# An antibody Fv against a Bacteroidales nucleotidyltransferase

This site on a Bacteroidales nucleotidyltransferase mixes hydrophobic side chains with acidic and basic ones, mostly on helices. A binder must cover the greasy surface without stripping water from charges it cannot pair. All structures and outcomes here come from a structural model and remain unverified by experiment.

Target sequence: MREPDRDPGRLQDILQAAENIDSFTKGFLPEELSADKLRYYAVVKNVEIIGEAAYMLSLEFKHKYSHIPWNDIIRMRHVLVHGYATVLPEVLWYTALNDVPVLKQQVEEILATL

Starting Fv: VH: QVQLVQSGAEVKKPGSSVKVSCKASGGTSSSPTFSWVRQAPGQGLEWMGWINLSFGATNYAQKFQGRVIITADESSNTAYMELNSLKSEDTAVYYCAKLEGYYSKKSNKIFIFGLAIWGQGTMVTVSS VL: DIVLTQTPLSLPVSLGDQASISCRSSQSVREGFSFSILHWYLQKPGQSPKLLIYKASNRYSGVPDRFSGSGSGTDFTLKISRVEAEDLGVYFCSQLLGILYITFGAGTKLELK

This is the structural model for those sequences.
């Protein structure tokens, strides 16, 4: 399940989901995104995909790249899947616009070294 | 600037319920989220929960889970906090507050300021 | 859950004094994904709380420059360079935990000697 030889494929899944989020949010104001339920849930799904792929990364990999907040990324997926805090548009858009682009760049840099 | 106006003070008996309203008016709000915070006499601030009006989603502090119900009427931009099974310990001022933030088009980033807009407070007294 | 510990709980001052209030978080304050943001509020007698400092060190609109916030990780400080009468009241630190909840410290009462 968390086998190191599968880590590159999980990173590719993170990268693709981050690209999807960028595509879905580009050119929209947060208010416009909140009014578009289809786009909203598409972004939610891709944040969940990022968290799932991060969960499946090997422990050795996550330790090696510990400057990336893997536990927080995984926790965000847990919240979205289980609905404990609900899906707050403000926090989702903060994640999509502020955090996901940073993660995307970090994953791109790692993949370039593999 | 958005203003939050709350319903008036209430006196309640133990075992009853109270429902406090909070209406946002007078401007454009950057956030559809209302929080409820209470303060017992001479005590600190205690977060109770929030509601997001766009999707009706709620989150409650553990201490109040099962006793608090936060609802909203999006058409009137009004949030409600209902606290059930009242005890004398629930005597407090109950505040609504709104999360405020800023979207920067230049950086394409969101900045969150916290609870920047507060209602005037509603005194709820629970006594026999 | 996160606990915010403020010290001191009471701070007697004379007008014109420098004042310093500490807030310690039981967990590191960090941004990103499950972001955690530290704020400072002032509650004057008989009034609702007002936001002073957001993101540990940024003054909110209309807050005088005699207020400054600093710190990172678990240790945060609010300073008032020259206390004025309008600064008296109770100061709260607060942590916004992204999509989960908000916590407050117990408060520090700034009062005249």
């Amino acid at each position: 399940m968390r086998e190191p030889d599968r880590d590159p494929g999980r990173l590719q899944d993170i990268l693709q989901a981050a690209e999807n989020i960028d595509s879905f949010t580009k050119g929209f104001l947060p208010e416009e995104l909140s009014a578009d339920k289809l786009r909203y849930y598409a972004v939610v799904k891709n944040v969940e995909i990022i968290g799932e792929a991060a969960y499946m990364l090997s422990l050795e990999f996550k330790h090696k790249y510990s400057h990336i907040p893997w536990n927080d990324i995984i926790r965000m997926r847990h919240v979205l899947v289980h609905g404990y805090a609900t899906v707050l548009p403000e926090v989702l858009w903060y994640t999509a616009l502020n955090d996901v682009p940073v993660l995307k760049q970090q994953v791109e840099e790692i993949l370039a070294t593999l | 600037q958005v203003q939050l106006v709350q319903s008036g003070a209430e006196v309640k008996k133990p075992g009853s319920s109270v429902k406090v309203s909070c209406k946002a008016s007078g401007g454009t709000s950057s956030s559809p989220t209302f929080s409820w915070v209470r303060q017992a006499p001479g005590q600190g601030l205690e977060w109770m929960g929030w509601i997001n009006l766009s999707f009706g989603a709620t989150n409650y502090a553990q201490k109040f889970q099962g006793r608090v119900i936060i609802t909203a009427d999006e058409s009137s931009n009004t949030a409600y906090m209902e606290l059930n099974s009242l005890k004398s310990e629930d005597t407090a001022v109950y505040y609504c507050a709104k999360l405020e933030g800023y979207y920067s088009k230049k950086s394409n980033k969101i900045f969150i300021f916290g609870l920047a807009i507060w209602g005037q407070g509603t005194m709820v007294t629970v006594s026999s | 859950d996160i606990v915010l510990t403020q010290t001191p709980l009471s701070l007697p001052v004379s007008l014109g004094d420098q004042a310093s209030i500490s807030c310690r978080s039981s967990q590191s304050v960090r941004e990103g994904f499950s972001f955690s943001i530290l704020h400072w509020y002032l509650q004057k007698p008989g009034q609702s709380p007002k936001l002073l400092i957001y993101k540990a060190s940024n003054r909110y609109s209309g807050v005088p420059d005699r207020f400054s916030g600093s710190g990172s990780g678990t240790d945060f400080t609010l300073k008032i360079s020259r206390v004025e009468a309008e600064d008296l009241g109770v100061y709260f630190c607060s942590q916004l935990l992204g999509i989960l909840y908000i916590t407050f410290g117990a408060g520090t009462k700034l009062e005249l000697k």

Numbering is sequential along each chain. Binder residues are labelled heavy or light, and all others belong to the target. Each mutant is built on and compared with the baseline, the best design so far.

## The heavy and light binding loops

The first mutant combines heavy F55L and light G98A. Heavy Phe55 rests on Lys37 and Tyr40, while light Gly98 grazes Val91. With both introduced, predicted affinity holds steady, and neither is kept. The leucine retains those partners, adding Pro89 and a backbone hydrogen bond with Lys37, and the alanine meets Val91. An aromatic ring seems dispensable here.

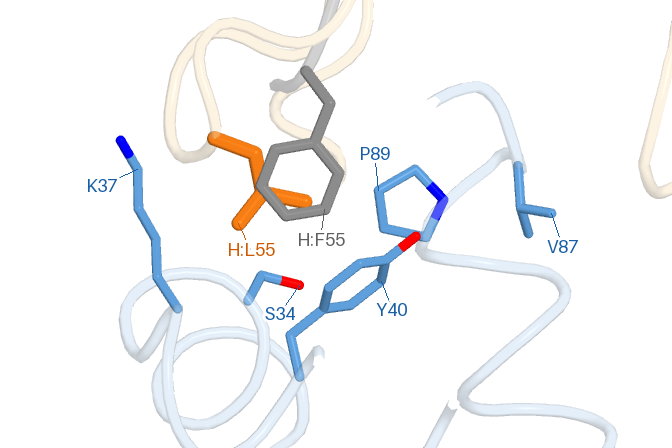
Heavy F55L near Lys37, Tyr40 and Pro89, with the old side chain gray, the new one orange and target residues blue. The close-ups each come from a single predicted structure, whose polar contacts are dashed; the description keeps to bonds found in a majority of the models.

Light S34T changes a serine lying against Asp72, and light G98N changes the same glycine. In their presence, modelled binding appears unaffected, so the baseline stays. The threonine hydrogen-bonds to Asp72 and Arg75, while the asparagine finds no lasting partner. Exposed hydrogen bonds may simply replace those made with water.

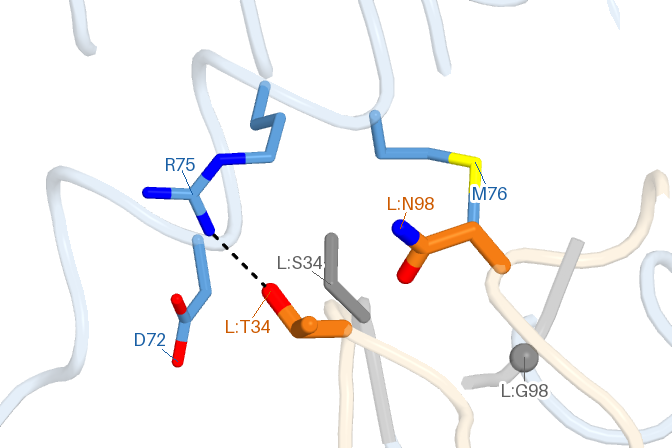
Light S34T and G98N near Asp72, Arg75 and Met76.

Heavy S54T alters a residue without a steady contact, and heavy I110V shortens one touching Pro30, Trp93, Tyr94 and Leu97. The pair does not alter predicted binding and is set aside. The threonine reaches Lys37, and the valine loses only Pro30, keeping its backbone hydrogen bond with Asn98. These small changes may cancel.

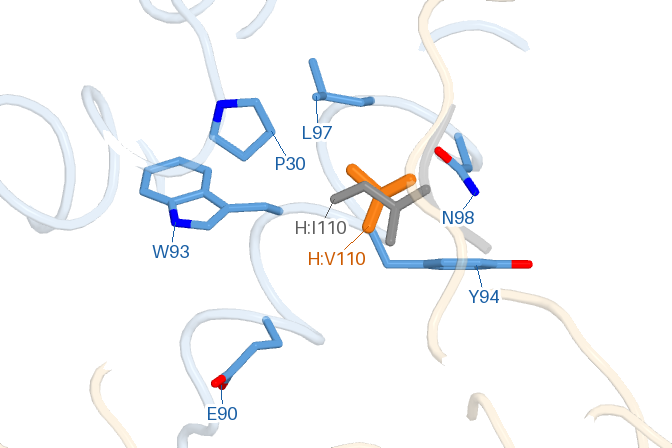
Heavy I110V among Pro30, Trp93, Tyr94 and Leu97.

## Around target Arg75 and Val79

Light F35P removes a ring lying on Val91 and Tyr94, while light L97D replaces a leucine with no steady partner. This mutant is predicted to bind more avidly and becomes the baseline. The proline keeps Tyr94, and the aspartate forms a salt bridge with Arg75, although light Arg30 loses its own with Asp72. The new charge pair may help, as may a stiffer loop, but their effects are not separated.

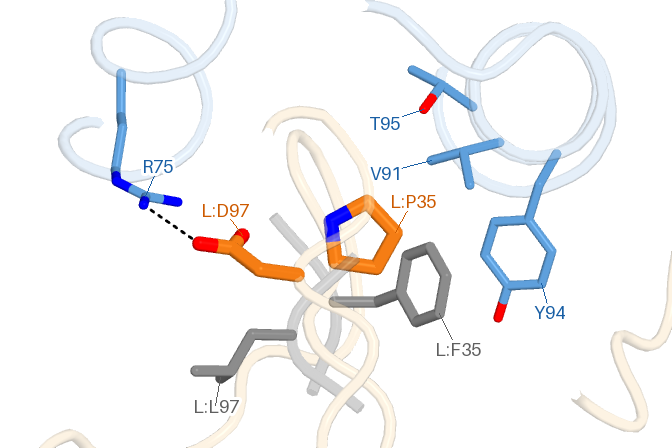
Light F35P and L97D with Arg75, Val91 and Tyr94.

Heavy S31R replaces a hydrogen-bond partner of Glu90, and light S34Y enlarges a serine that now touches Met76. The predicted outcome is a loss, and both are dropped. The arginine only brushes Glu90, and the tyrosine lies across Arg75, Met76 and Val79. Light Phe33 also loses its backbone hydrogen bond with Asp99, so broken hydrogen bonds may outweigh the added packing.

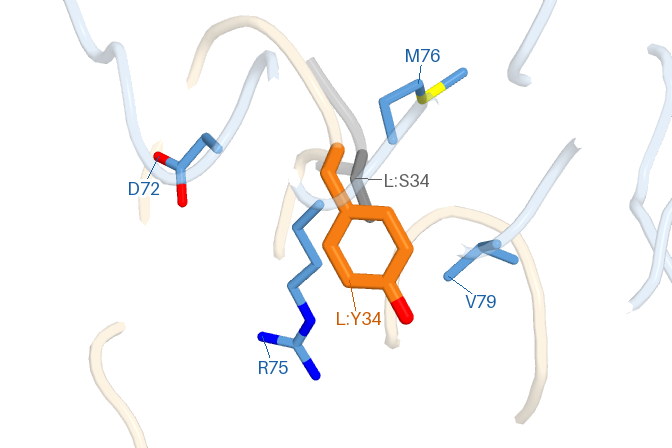
Light S34Y beside Arg75, Met76 and Val79.

Next come light I99V, at a residue contacting Met76 and Val79, and light L100F, at another touching Val79. With these introduced, computed affinity falls, and the baseline stands. Both new side chains keep the same partners, so the contacts offer no clear explanation.

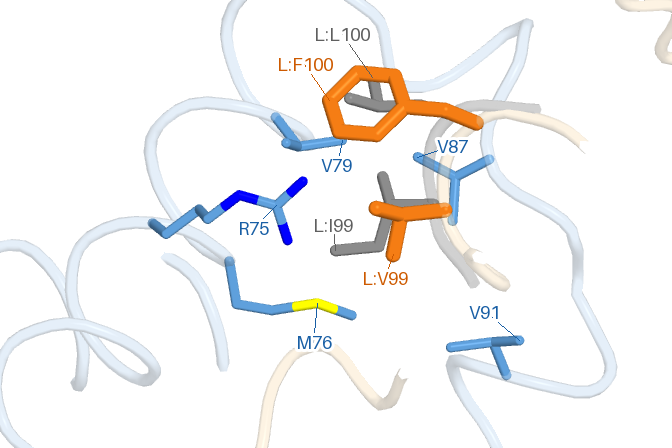
Light I99V and L100F near Met76 and Val79.

## Light CDR-L1 and the target helices

Heavy A57I enlarges an alanine that skims Ala85. It accompanies light F33S, where the ring sits among Asp72, Ile73, Thr95, Asp99, Val100 and Leu103. In their presence, predicted binding appears greatly diminished, and the pair is discarded. The model finds no reliable pose, so new contacts cannot be read. Serine would leave the ring's pocket largely empty, though the isoleucine may contribute.

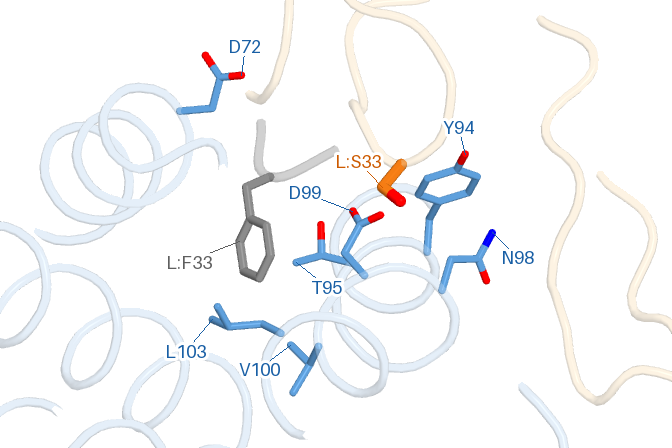
Light F33S laid onto the earlier design's pose, near Asp72, Thr95, Asp99, Val100 and Leu103.

Light P35R replaces the proline on Tyr94, and light G98K replaces the glycine, now just reaching Leu88 and Val91. Together they reduce predicted binding and are not retained. The lysine touches Val91 and forms a salt bridge with Asp99, but the arginine has no stable contact. The bridge perhaps fails to repay the loss of the proline's packing and rigidity.

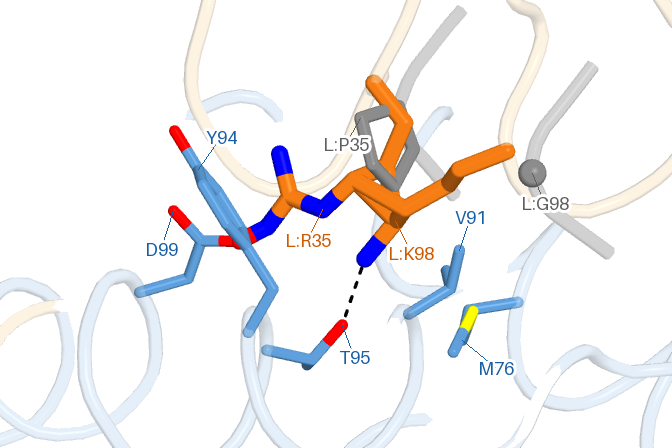
Light P35R and G98K near Val91, Tyr94 and Asp99.

Light R30L removes a charge lying against Asp72 and near the similarly charged Arg75, while light P35G replaces the proline on Tyr94 again. This mutant is expected to bind less avidly, leaving the baseline unchanged. The leucine still touches Asp72, but the glycine merely grazes Val91. Any relief of repulsion may be outweighed by lost attraction to Asp72 or a looser loop.

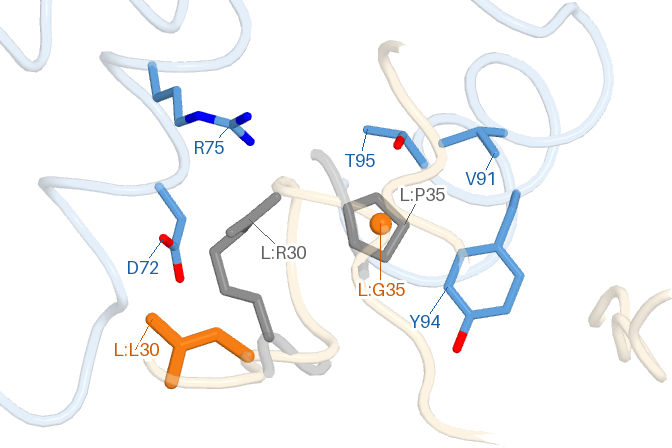
Light R30L and P35G near Asp72, Arg75, Val91 and Tyr94.

Light G32P alters a glycine skirting Asp72 and Asp99, and light F33L replaces the neighbouring ring in its pocket. The modelled outcome is a large loss, and neither is kept. The proline meets Pro69. The leucine holds Ile73, Thr95 and Asp99 but gives up Asp72, Val100 and Leu103. Incomplete filling is a plausible cause, as is backbone strain from the proline.

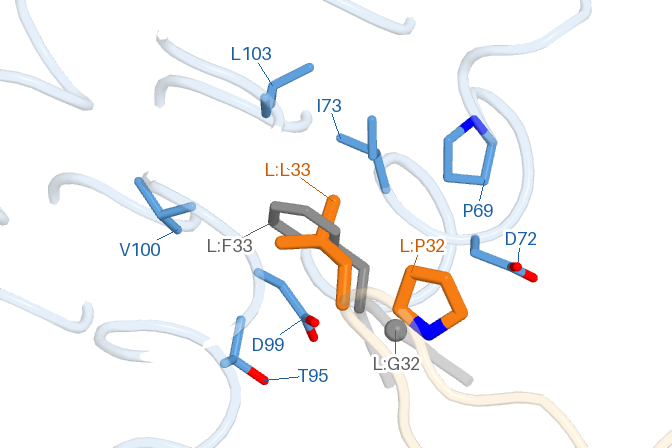
Light F33L and G32P among Pro69, Ile73, Asp99, Val100 and Leu103.

## Target Pro89 and the light-chain contacts

Heavy N52H changes a residue resting on Pro89, and light I99N changes the isoleucine on Met76 and Val79. With both introduced, predicted affinity falls, so the baseline remains. The histidine keeps Pro89, while the asparagine leaves Met76 and sits among Val79, Val87 and Val91. Placing an amide among valines probably costs hydration with little in return.

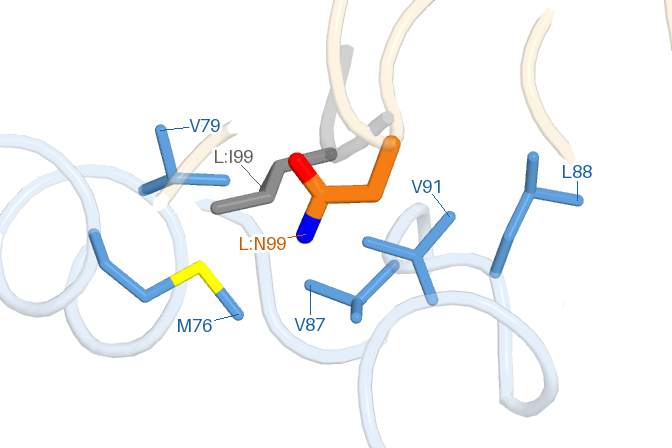
Light I99N near Met76, Val79, Val87 and Val91.

Heavy N52D puts a charge at the Pro89 contact, and light S34Q lengthens the serine on Met76. In their presence, modelled binding appears much diminished, and both are rejected. The aspartate stays on Pro89, while the glutamine trades Met76 for a hydrogen bond with Arg75. An unpaired carboxylate against proline could be costly, as could abandoning the methionine.

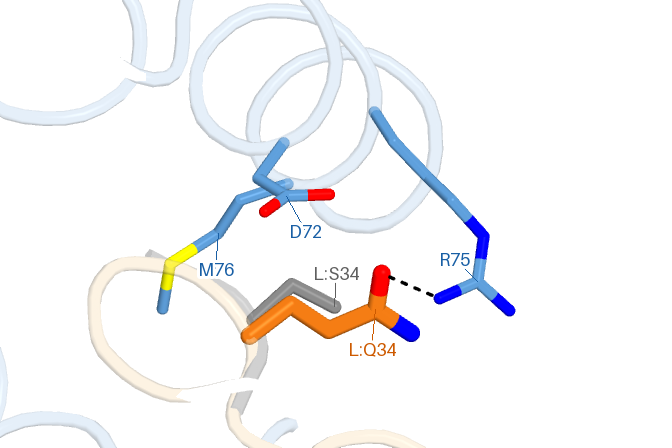
Light S34Q beside Asp72, Arg75 and Met76.

Light R30T shortens the arginine on Asp72, and light L96I reshapes a leucine at the edge of Leu88. These replacements reduce predicted binding and go no further. The threonine scarcely reaches Asp72, the isoleucine has no steady partner, and light Phe33 loses its hydrogen bond with Asp99. The arginine may help position its loop.

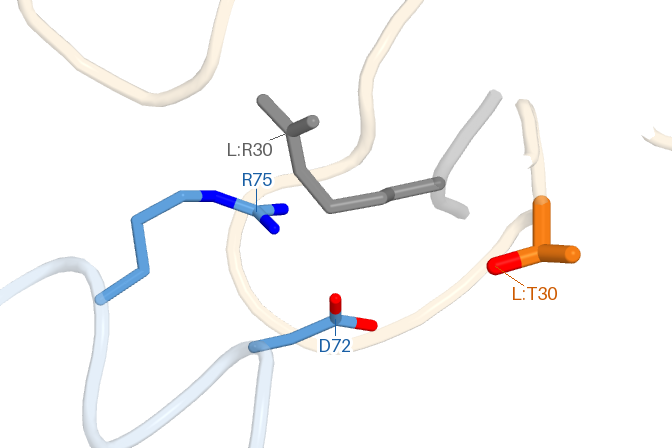
Light R30T near Asp72 and Arg75.

Light G98A returns at the glycine beside Leu88 and Val91, now with light L100Y at the leucine on Val79. This mutant is predicted to bind less avidly and is not adopted. The alanine again meets Val91, whereas the tyrosine leaves Val79 and only brushes Arg75. Since the alanine appeared in a neutral pair earlier, the tyrosine is the likelier cause.

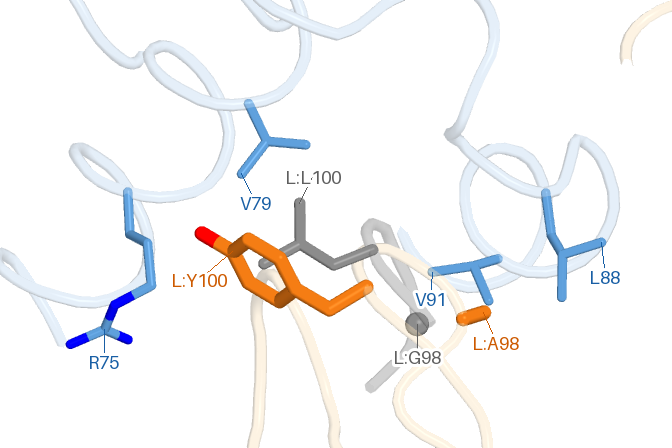
Light G98A and L100Y near Arg75, Val79 and Val91.

Light G32E and light G98S add side chains to the glycines bordering Asp72 and Asp99, and Leu88 and Val91, respectively. The predicted outcome is a loss, so the baseline holds. The glutamate touches Pro69 and the serine Val91. Nearby acids may repel the glutamate, or a loop may need glycine's flexibility.

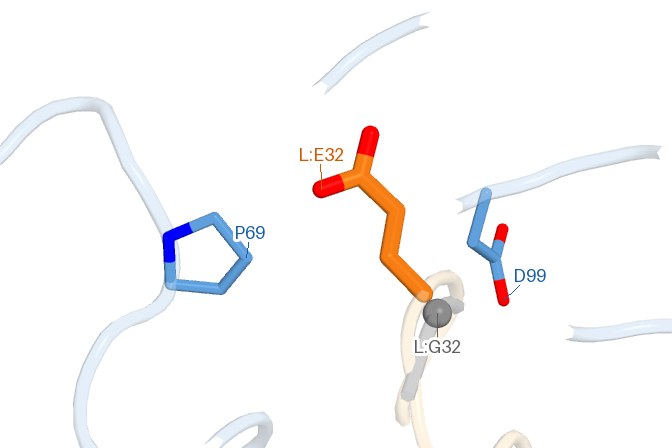
Light G32E near Pro69 and Asp99.

## Heavy CDR-H2 and the light-chain loops

Heavy A57F enlarges the alanine near Ala85, and light S34L replaces the serine on Met76. With these introduced, predicted affinity rises sharply, and this mutant becomes the baseline. The phenylalanine lies against Lys37, Tyr40, Tyr41, Thr86 and Pro89. The leucine nestles among Met76, Leu80, Val87, Val91, Leu92 and Thr95, with a backbone hydrogen bond to the last.

Both plausibly bury hydrophobic surface, though neither is tested alone. Threonine, tyrosine and glutamine at light 34 all stayed near Arg75, suggesting that the pocket suits a purely aliphatic side chain.

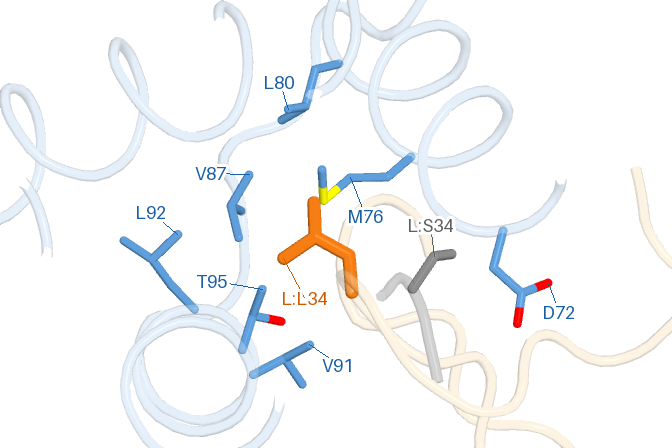
Light S34L among Met76, Leu80, Val87, Val91, Leu92 and Thr95.

Heavy N52T changes the asparagine on Pro89, and light L100F changes a leucine that now skims Ala85. In their presence, computed binding appears unaffected, and neither is carried forward. The threonine keeps Pro89 and the phenylalanine reaches Val79. Both seem tolerated, hinting that light I99V drove the earlier loss with L100F, although the baseline has since changed.

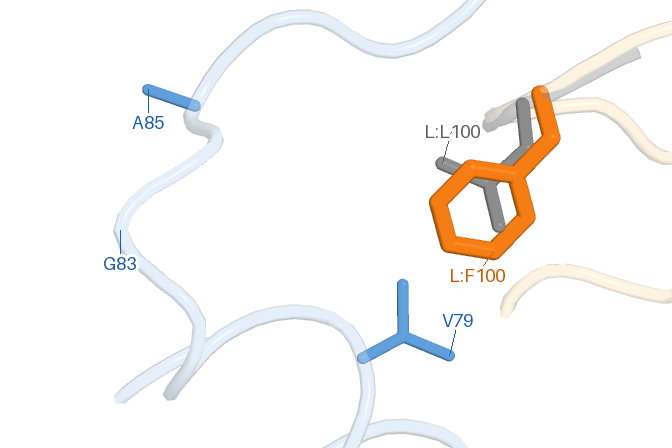
Light L100F near Val79, Gly83 and Ala85.

## The whole interface

The best design carries heavy A57F with light S34L, F35P and L97D. It is predicted to bind far better than the start, with a confidently modelled interface.

Final Fv: VH: QVQLVQSGAEVKKPGSSVKVSCKASGGTSSSPTFSWVRQAPGQGLEWMGWINLSFGFTNYAQKFQGRVIITADESSNTAYMELNSLKSEDTAVYYCAKLEGYYSKKSNKIFIFGLAIWGQGTMVTVSS VL: DIVLTQTPLSLPVSLGDQASISCRSSQSVREGFLPSILHWYLQKPGQSPKLLIYKASNRYSGVPDRFSGSGSGTDFTLKISRVEAEDLGVYFCSQLDGILYITFGAGTKLELK

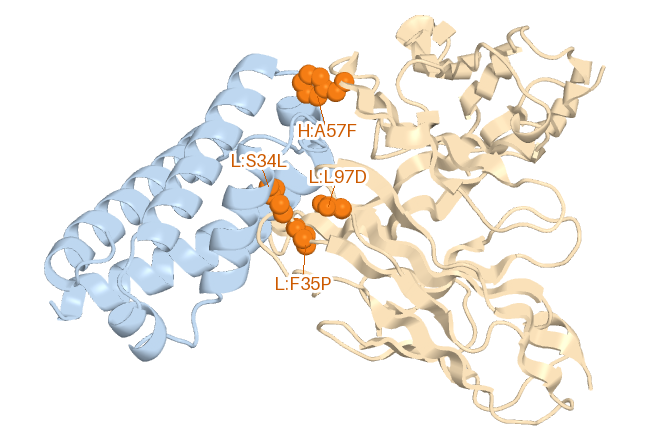
The final complex, with the target pale blue, the binder pale orange and side chains that differ from the start as orange spheres.

The predictions favor hydrophobic side chains that fit this target's recesses: phenylalanine at light 33 toward Ile73 and Leu103, leucine at light 34 toward Leu80 and Leu92, and phenylalanine at heavy 57 against Tyr40 and Tyr41. Light Pro35 and heavy Ile110 cover Tyr94, light Ile99 covers Val79, and heavy Ser31 and Thr33 hydrogen-bond to Glu90. Light Asp97 belongs to the favored design, but its salt bridge with Arg75 is no longer evident there.

Because replacements come in pairs, the cautions are inferences. The predictions favor keeping light Arg30 and Gly32, and a small neutral residue at heavy 52. They argue against shrinking light Phe33, placing large polar side chains at light 34, or trading hydrophobic packing for an exposed hydrogen bond or salt bridge.